# Editing an antibody Fv against a YopX domain protein

The target is a YopX protein domain-containing protein from Flavobacteriales, shown here as what may be a single domain: MTAQIGEILLIDHQQYIIAEQPLHNYFKKLDHPPYFTPPSPTCWRGYYGKWELRDDELFLINFKGYLDDLNEVDLAYLFPGQEDVFAKWYSGIVKIPQGKLINFNQLTHTSIYEEDLMLCFENGKLIDYIVHSNCTNSEREVEI

The starting binder is an antibody Fv: VH: QITLKESGPTLVKPTQTLTLTCTFSGFLLELPGISDSWIRQPPGKALEWLASINRDGEKYYNPSLKSRLTVTKDTSKNQVVLTMTNMDPVDTATYYCARSNNNIYSYWGQGTLVTVSS VL: DIQMTQSPSSLSTSVGDRVTITCRASQDISNNLAWYQQKPGKAPKLLIYDATSRASGVASRFSGSGSGTDFTFTISSLQPEDVATYFCQQYDSLPLTFGQGTKLEIK

Co-folded model of the target and the binder:
Amino acid sequence: MTAQIGEILLIDHQQYIIAEQPLHNYFKKLDHPPYFTPPSPTCWRGYYGKWELRDDELFLINFKGYLDDLNEVDLAYLFPGQEDVFAKWYSGIVKIPQGKLINFNQLTHTSIYEEDLMLCFENGKLIDYIVHSNCTNSEREVEI
Amino acid sequence: QITLKESGPTLVKPTQTLTLTCTFSGFLLELPGISDSWIRQPPGKALEWLASINRDGEKYYNPSLKSRLTVTKDTSKNQVVLTMTNMDPVDTATYYCARSNNNIYSYWGQGTLVTVSS
Amino acid sequence: DIQMTQSPSSLSTSVGDRVTITCRASQDISNNLAWYQQKPGKAPKLLIYDATSRASGVASRFSGSGSGTDFTFTISSLQPEDVATYFCQQYDSLPLTFGQGTKLEIK
């Protein structure tokens, strides 16, 4: 299984990599969702989003998709006439690993940090957050 | 939306100790680069950084004022407190609390004017 | 300590004019520079960070350029609501330091 490239979430002018795909829920609601061609094994979804948390609201601020004819498309392809799009369709949890690295599995290329900041969204709005500590329940040494 | 509000005395006599409290409200994300700071502005003059306390409780002080400053944080009350000893009329300024991510300040309180006079 | 020197100290110009304010650091600060707007009686508002990046919700007429020691803040077409004092701030090293400000007025 090839690790998938994450999307960018901008919070307070810092960039974070997220594994969640908030546009997936949008595409599920369409009668004829666009088909995107994977540009590489690390991007099976065929598209890449850039997001921003503005106060409590999640916005899509950039988009790149790859069509069947290898043409790249941008945000206007999905949302003509809009610059930044409030993600009102999205409900779910976005995880941001943070703090010091406490474990790295070289076999799976998995990094475990001291904490996971879990952002809880409902209809595009941040309604809660949880900091989940990875240190207090199980400490792990870095493995080689 | 995050809001910050400074509270404390507006008039202090020379030699007294000033205590200011910053109270935060709204969703307070504890990102790694978060730092809460006190910054003052004397009338008509540049902003002057006084002190910061980061997420992990590490404290940083302006070296020119370090002997007079103490900053503390109470995360259960969402408060950051500045104490400044031996106040002098030159310390008359508007005092702001502000929240930064990596020392870039997106969130500021409205400020409180502190006048130091006999 | 890194000194931040702004020029000019004040500026009076007309609506629609291009405004240029400079900030010089006493040593190399890379791109660790922010620009703030402060209206009378109000707290500063972040406009530009990392020398060139516009903060969220900031109008496109505001821009920043430069690196190292010499930085420029530009308003491409001055609007009446842009009357304010503008400050730079370095965050390359502690203590954090600010420019003395440029007071911008309309003729």

Binder residues carry the prefix H: (heavy chain) or L: (light chain), and target residues have none. Numbering is sequential along each chain. All structures and outcomes are computed, and none has been checked by experiment.

The site is built mostly from strands. CDR-H1 lies across a largely hydrophobic surface that includes Ile11, Tyr16, Leu126, Ile127 and Tyr129, and its backbone hydrogen-bonds to Tyr129 and Gln98. CDR-H3 meets the polar stretch of Asp12, His13 and Gln14. Elsewhere, H:Arg55 forms a salt bridge with Glu115, L:Tyr49 rests against His13, and L:Ser56 hydrogen-bonds to Arg54. Each variant is made from and compared with the template, the best design so far.

1. H:Asn101→Lys, in CDR-H3, underperforms in silico, so the starting design remains the template. The asparagine sits against Asp12 and Gln14, whereas the lysine variant cannot be placed reliably on the target. A positive charge near Asp12 looks attractive, but this spot may suit a short, neutral side chain better.

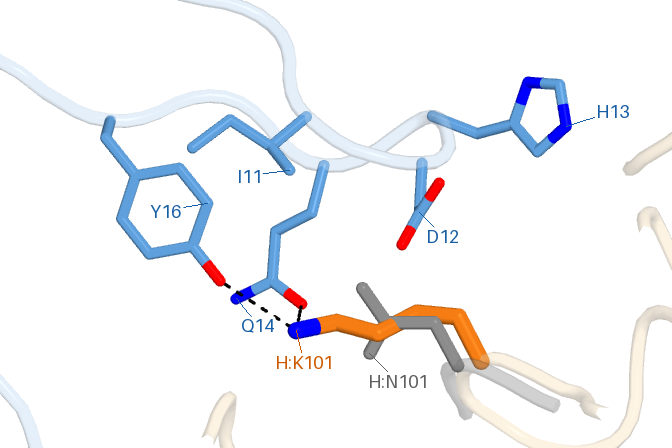
H:Asn101→Lys beside Asp12, Gln14 and Tyr16, with the old side chain in gray, the new one in orange and target residues in blue. Throughout, dashed lines are the polar contacts of just the one model drawn; the text goes by what most predictions agree on, which may be fewer bonds.

2. H:Leu28→Gly, in CDR-H1, is predicted to be harmful. The leucine hydrogen-bonds to Tyr129 through its backbone, which glycine could also do, yet no dependable binding mode emerges. Glycine may leave the loop too flexible to hold that bond.

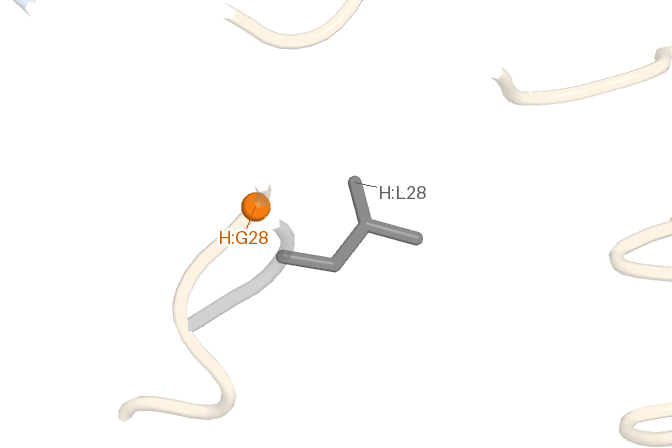
H:Leu28→Gly, with no target residue near enough to be drawn.

3. H:Leu29→Tyr, in CDR-H1, underperforms the template in silico and is set aside. The leucine touches Leu126 and Tyr129. The modelled complex with tyrosine is too uncertain to read, though the larger ring may fit poorly in the loop as it stands.

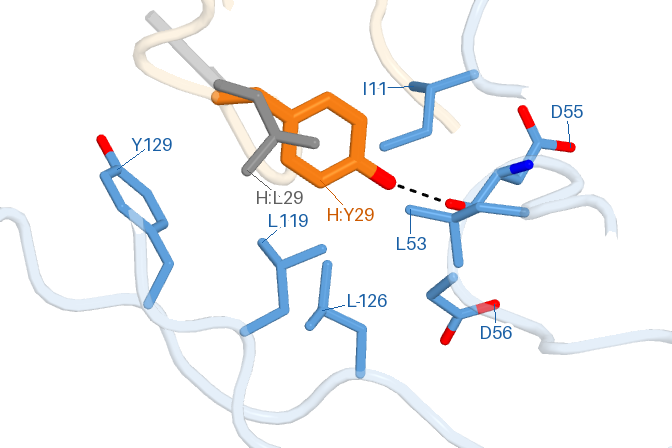
H:Leu29→Tyr near Ile11, Leu53, Leu119, Leu126 and Tyr129.

4. H:Phe27→Ile, in CDR-H1, is predicted to be helpful, and this variant becomes the template. Isoleucine keeps the contacts with Leu126, Ile127 and Tyr129 but gives up Asp128. Meanwhile H:Glu30 gains a hydrogen bond to Tyr129, and H:Ser106 loses one to His13. The smaller, β-branched side chain may let the loop settle better against the strand.

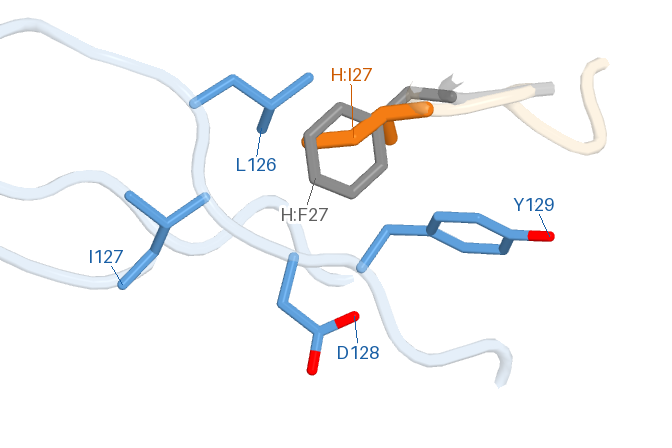
H:Phe27→Ile alongside Leu126, Ile127, Asp128 and Tyr129.

5. With H:Leu28→Phe, the variant underperforms in silico, and leucine stays. The template has the backbone hydrogen bond to Tyr129, while the variant has no well-defined placement. A backbone contact does not explain why leucine beats both glycine and phenylalanine, but its side chain may help shape the loop.

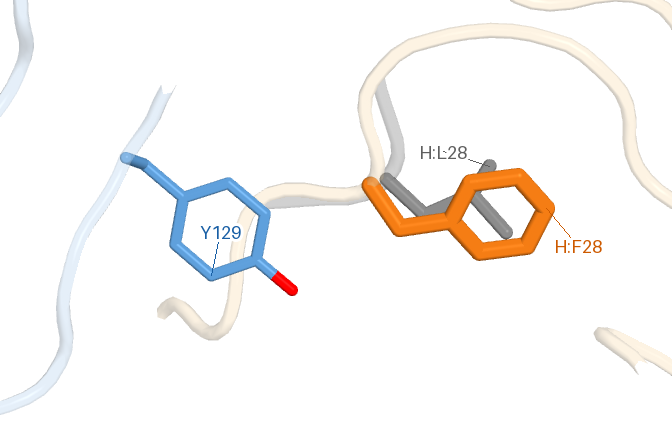
H:Leu28→Phe next to Tyr129.

6. H:Leu29→Tyr, now in the presence of H:Ile27, outperforms the template in silico and is carried forward. In this template the leucine contacts Ile11, Leu119, Leu126 and Tyr129. Tyrosine keeps these and reaches Leu53 and Leu117, apparently filling a hydrophobic pocket more completely. H:Ile27 also picks up Asp128, H:Gln1 makes a backbone hydrogen bond to Asp56, and H:Tyr107 hydrogen-bonds to Asp12, although H:Glu30 loses touch with Tyr129 and Val131. Only H:27 distinguishes this design from variant 3, so the benefit of tyrosine appears to depend on that neighbour.

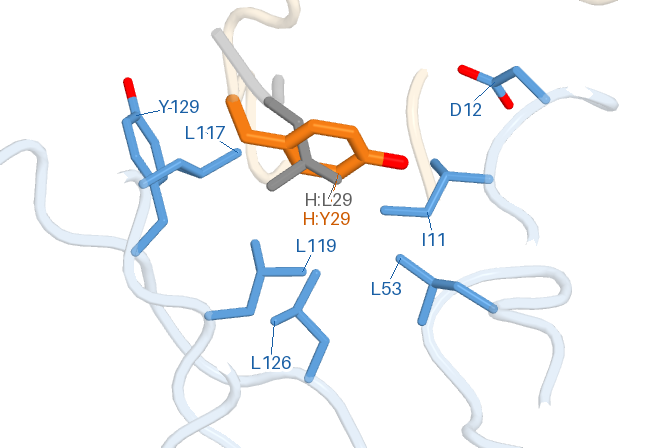
H:Leu29→Tyr among Ile11, Leu53, Leu117, Leu119, Leu126 and Tyr129.

7. H:Leu31→Tyr, in CDR-H1, is predicted to be very harmful. The leucine nestles against Ile11, Tyr16 and Leu117, and with tyrosine no trustworthy complex is found. This part of the surface probably lacks room for a ring or a partner for its hydroxyl.

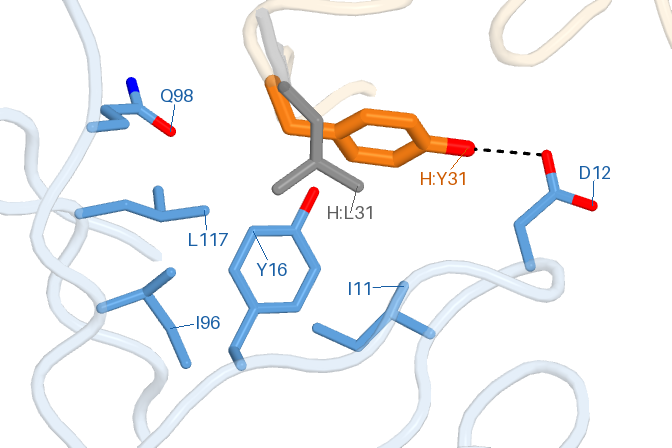
H:Leu31→Tyr near Ile11, Tyr16, Ile96, Gln98 and Leu117.

8. H:Ile27→Trp underperforms in silico by a wide margin. Isoleucine lies along the strand from Leu126 to Tyr129, but the tryptophan variant's contacts cannot be assigned. Together with the preference for isoleucine over phenylalanine, this suggests that aromatic bulk is unwelcome here.

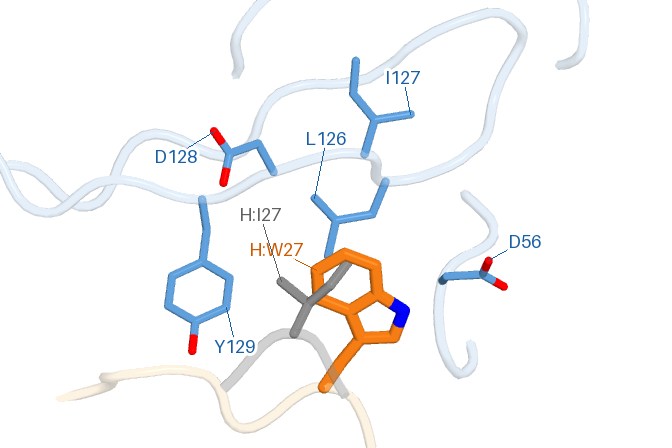
H:Ile27→Trp with Asp56 and the stretch from Leu126 to Tyr129.

9. H:Tyr29→Trp is predicted to do substantial harm, and the template is unchanged. Tyrosine occupies the pocket formed by Ile11, Leu53, Leu117, Leu119, Leu126 and Tyr129, while tryptophan leaves the binding mode unresolved. Its fused rings are probably too wide for the space.

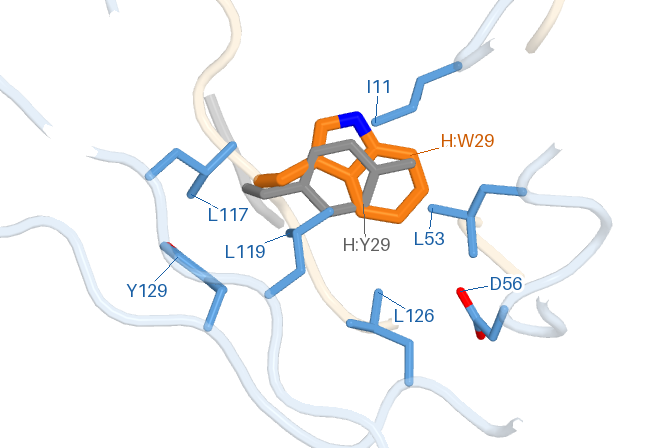
H:Tyr29→Trp amid Ile11, Leu53, Leu117, Leu119, Leu126 and Tyr129.

10. H:Tyr107→Arg, in CDR-H3, outperforms in silico and gives the new template. Tyrosine leans on Asp12 and hydrogen-bonds to it, whereas arginine forms a salt bridge with the same residue. Pairing the carboxylate with a positive charge is a plausible source of the gain.

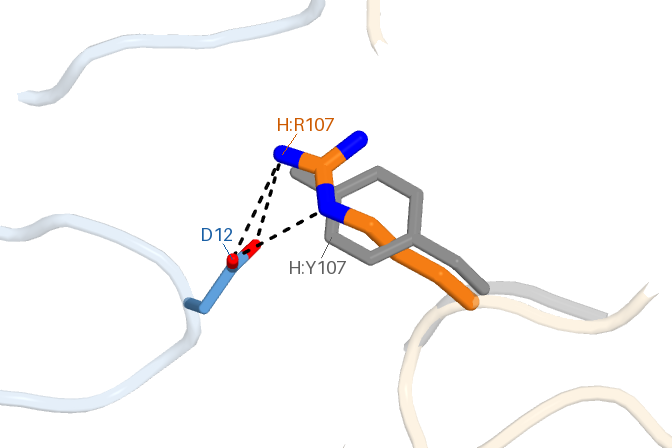
H:Tyr107→Arg beside Asp12.

11. H:Glu30→Pro, in CDR-H1, is predicted to be helpful and joins the template. The backbone hydrogen bond to Gln98 survives, and the proline ring adds packing against Tyr129 and Val131. Proline offers these residues a compact nonpolar surface, and it may also stiffen the loop in a useful shape.

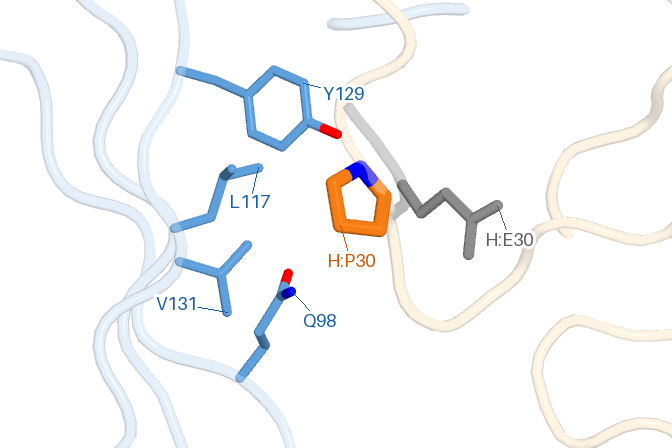
H:Glu30→Pro near Gln98, Leu117, Tyr129 and Val131.

12. With H:Ile27→Met, the variant underperforms in silico, so isoleucine is retained. Methionine touches the same residues, Leu126 through Tyr129, while elsewhere L:Leu46 loses its contact with His13. The local contacts do not explain the result, though a flexible side chain may brace the loop less well than a β-branched one.

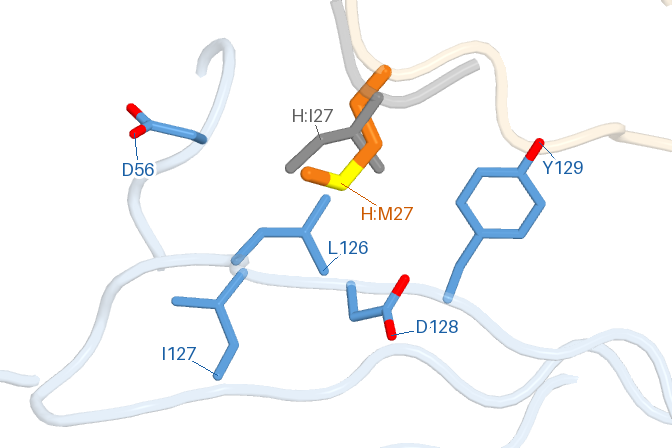
H:Ile27→Met alongside Leu126, Ile127, Asp128 and Tyr129.

13. H:Pro30→Asp is predicted to be strongly harmful. Aspartate keeps the backbone bond to Gln98 but loses the packing against Tyr129 and Val131, and a contact gained between H:Leu31 and Leu117 does not compensate. Both acidic residues trail proline here, which points to the value of its nonpolar ring, its rigidity or both.

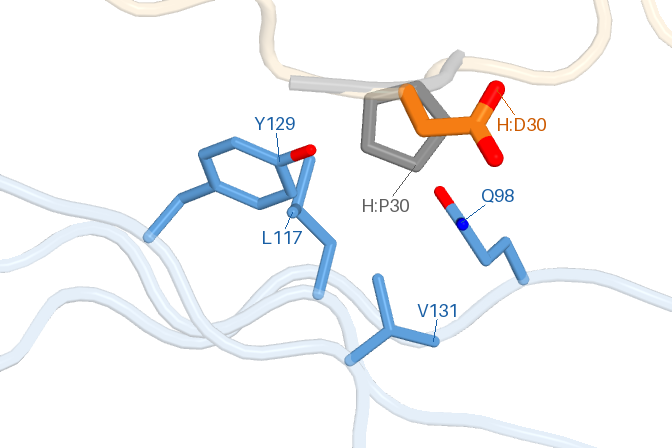
H:Pro30→Asp with Gln98, Leu117, Tyr129 and Val131.

14. H:Tyr29→Val falls far below the template in silico. Of the tyrosine's partners, valine reaches only Leu117 and Leu119. H:Leu28 and H:Gln1 lose their backbone hydrogen bonds to Tyr129 and Asp56, respectively, and H:Ile27 leaves Asp128. A new contact between H:Pro30 and Leu117 and a salt bridge from H:Arg107 to Asp55 do not offset this. An underfilled pocket seems to shift the surrounding loop.

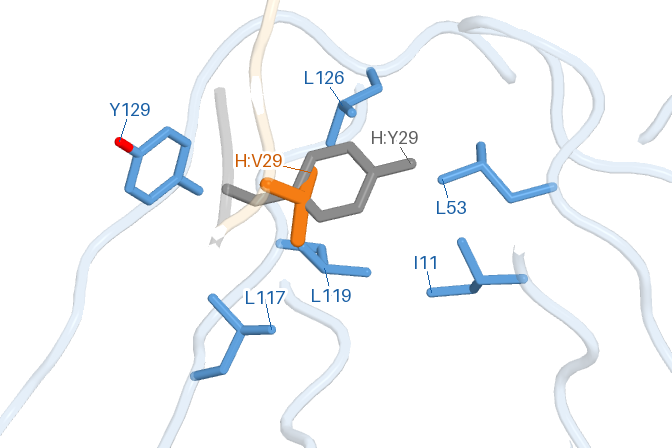
H:Tyr29→Val among Ile11, Leu53, Leu117, Leu119, Leu126 and Tyr129.

15. H:Arg107→Tyr is predicted to be harmless but no better, so the template keeps arginine. The salt bridge with Asp12 reverts to a hydrogen bond and packing. With H:Pro30 present, either way of engaging Asp12 appears adequate, which tempers the case for charge made by variant 10.

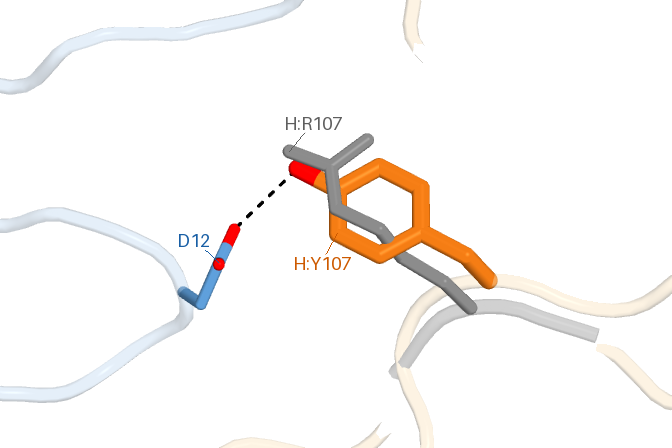
H:Arg107→Tyr next to Asp12.

The best design is variant 11, which far outperforms the starting Fv in silico. It carries H:Phe27→Ile, H:Leu29→Tyr, H:Glu30→Pro and H:Tyr107→Arg.

Its sequence is: VH: QITLKESGPTLVKPTQTLTLTCTFSGILYPLPGISDSWIRQPPGKALEWLASINRDGEKYYNPSLKSRLTVTKDTSKNQVVLTMTNMDPVDTATYYCARSNNNIYSRWGQGTLVTVSS VL: DIQMTQSPSSLSTSVGDRVTITCRASQDISNNLAWYQQKPGKAPKLLIYDATSRASGVASRFSGSGSGTDFTFTISSLQPEDVATYFCQQYDSLPLTFGQGTKLEIK

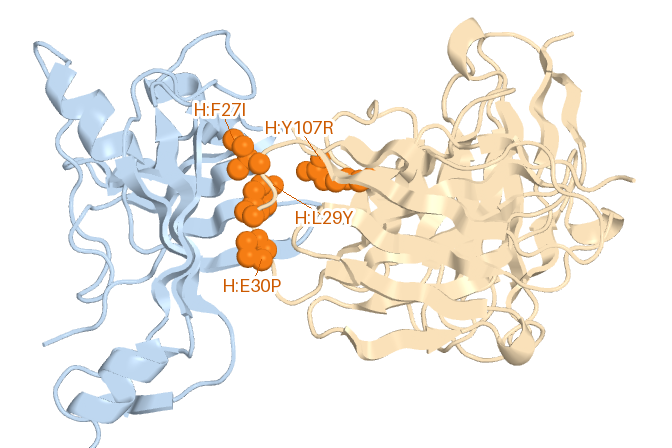
The final complex, with the target in pale blue, the binder in pale orange and the side chains that differ from the start as orange spheres.

Against this target, the predictions favor a CDR-H1 closely fitted to the hydrophobic strand surface. That means compact isoleucine at H:27 along Leu126 to Tyr129 and, with it in place, tyrosine at H:29 to fill the leucine-rich pocket. Proline is preferred at H:30 against Tyr129 and Val131. Leucine is best kept at H:28, whose backbone bonds to Tyr129, and at H:31, against Ile11 and Tyr16. At the polar edge, the predictions favor asparagine over lysine at H:101 and accept arginine or tyrosine at H:107 as a partner for Asp12. H:Arg55, H:Asn102 and the light chain also contact the target, but no edit tests them.

The choices to avoid, by the same predictions, are aromatic bulk at H:27, H:28 and H:31, flexible methionine at H:27 or glycine at H:28, an acidic residue at H:30, and a side chain as large as tryptophan or as small as valine at H:29.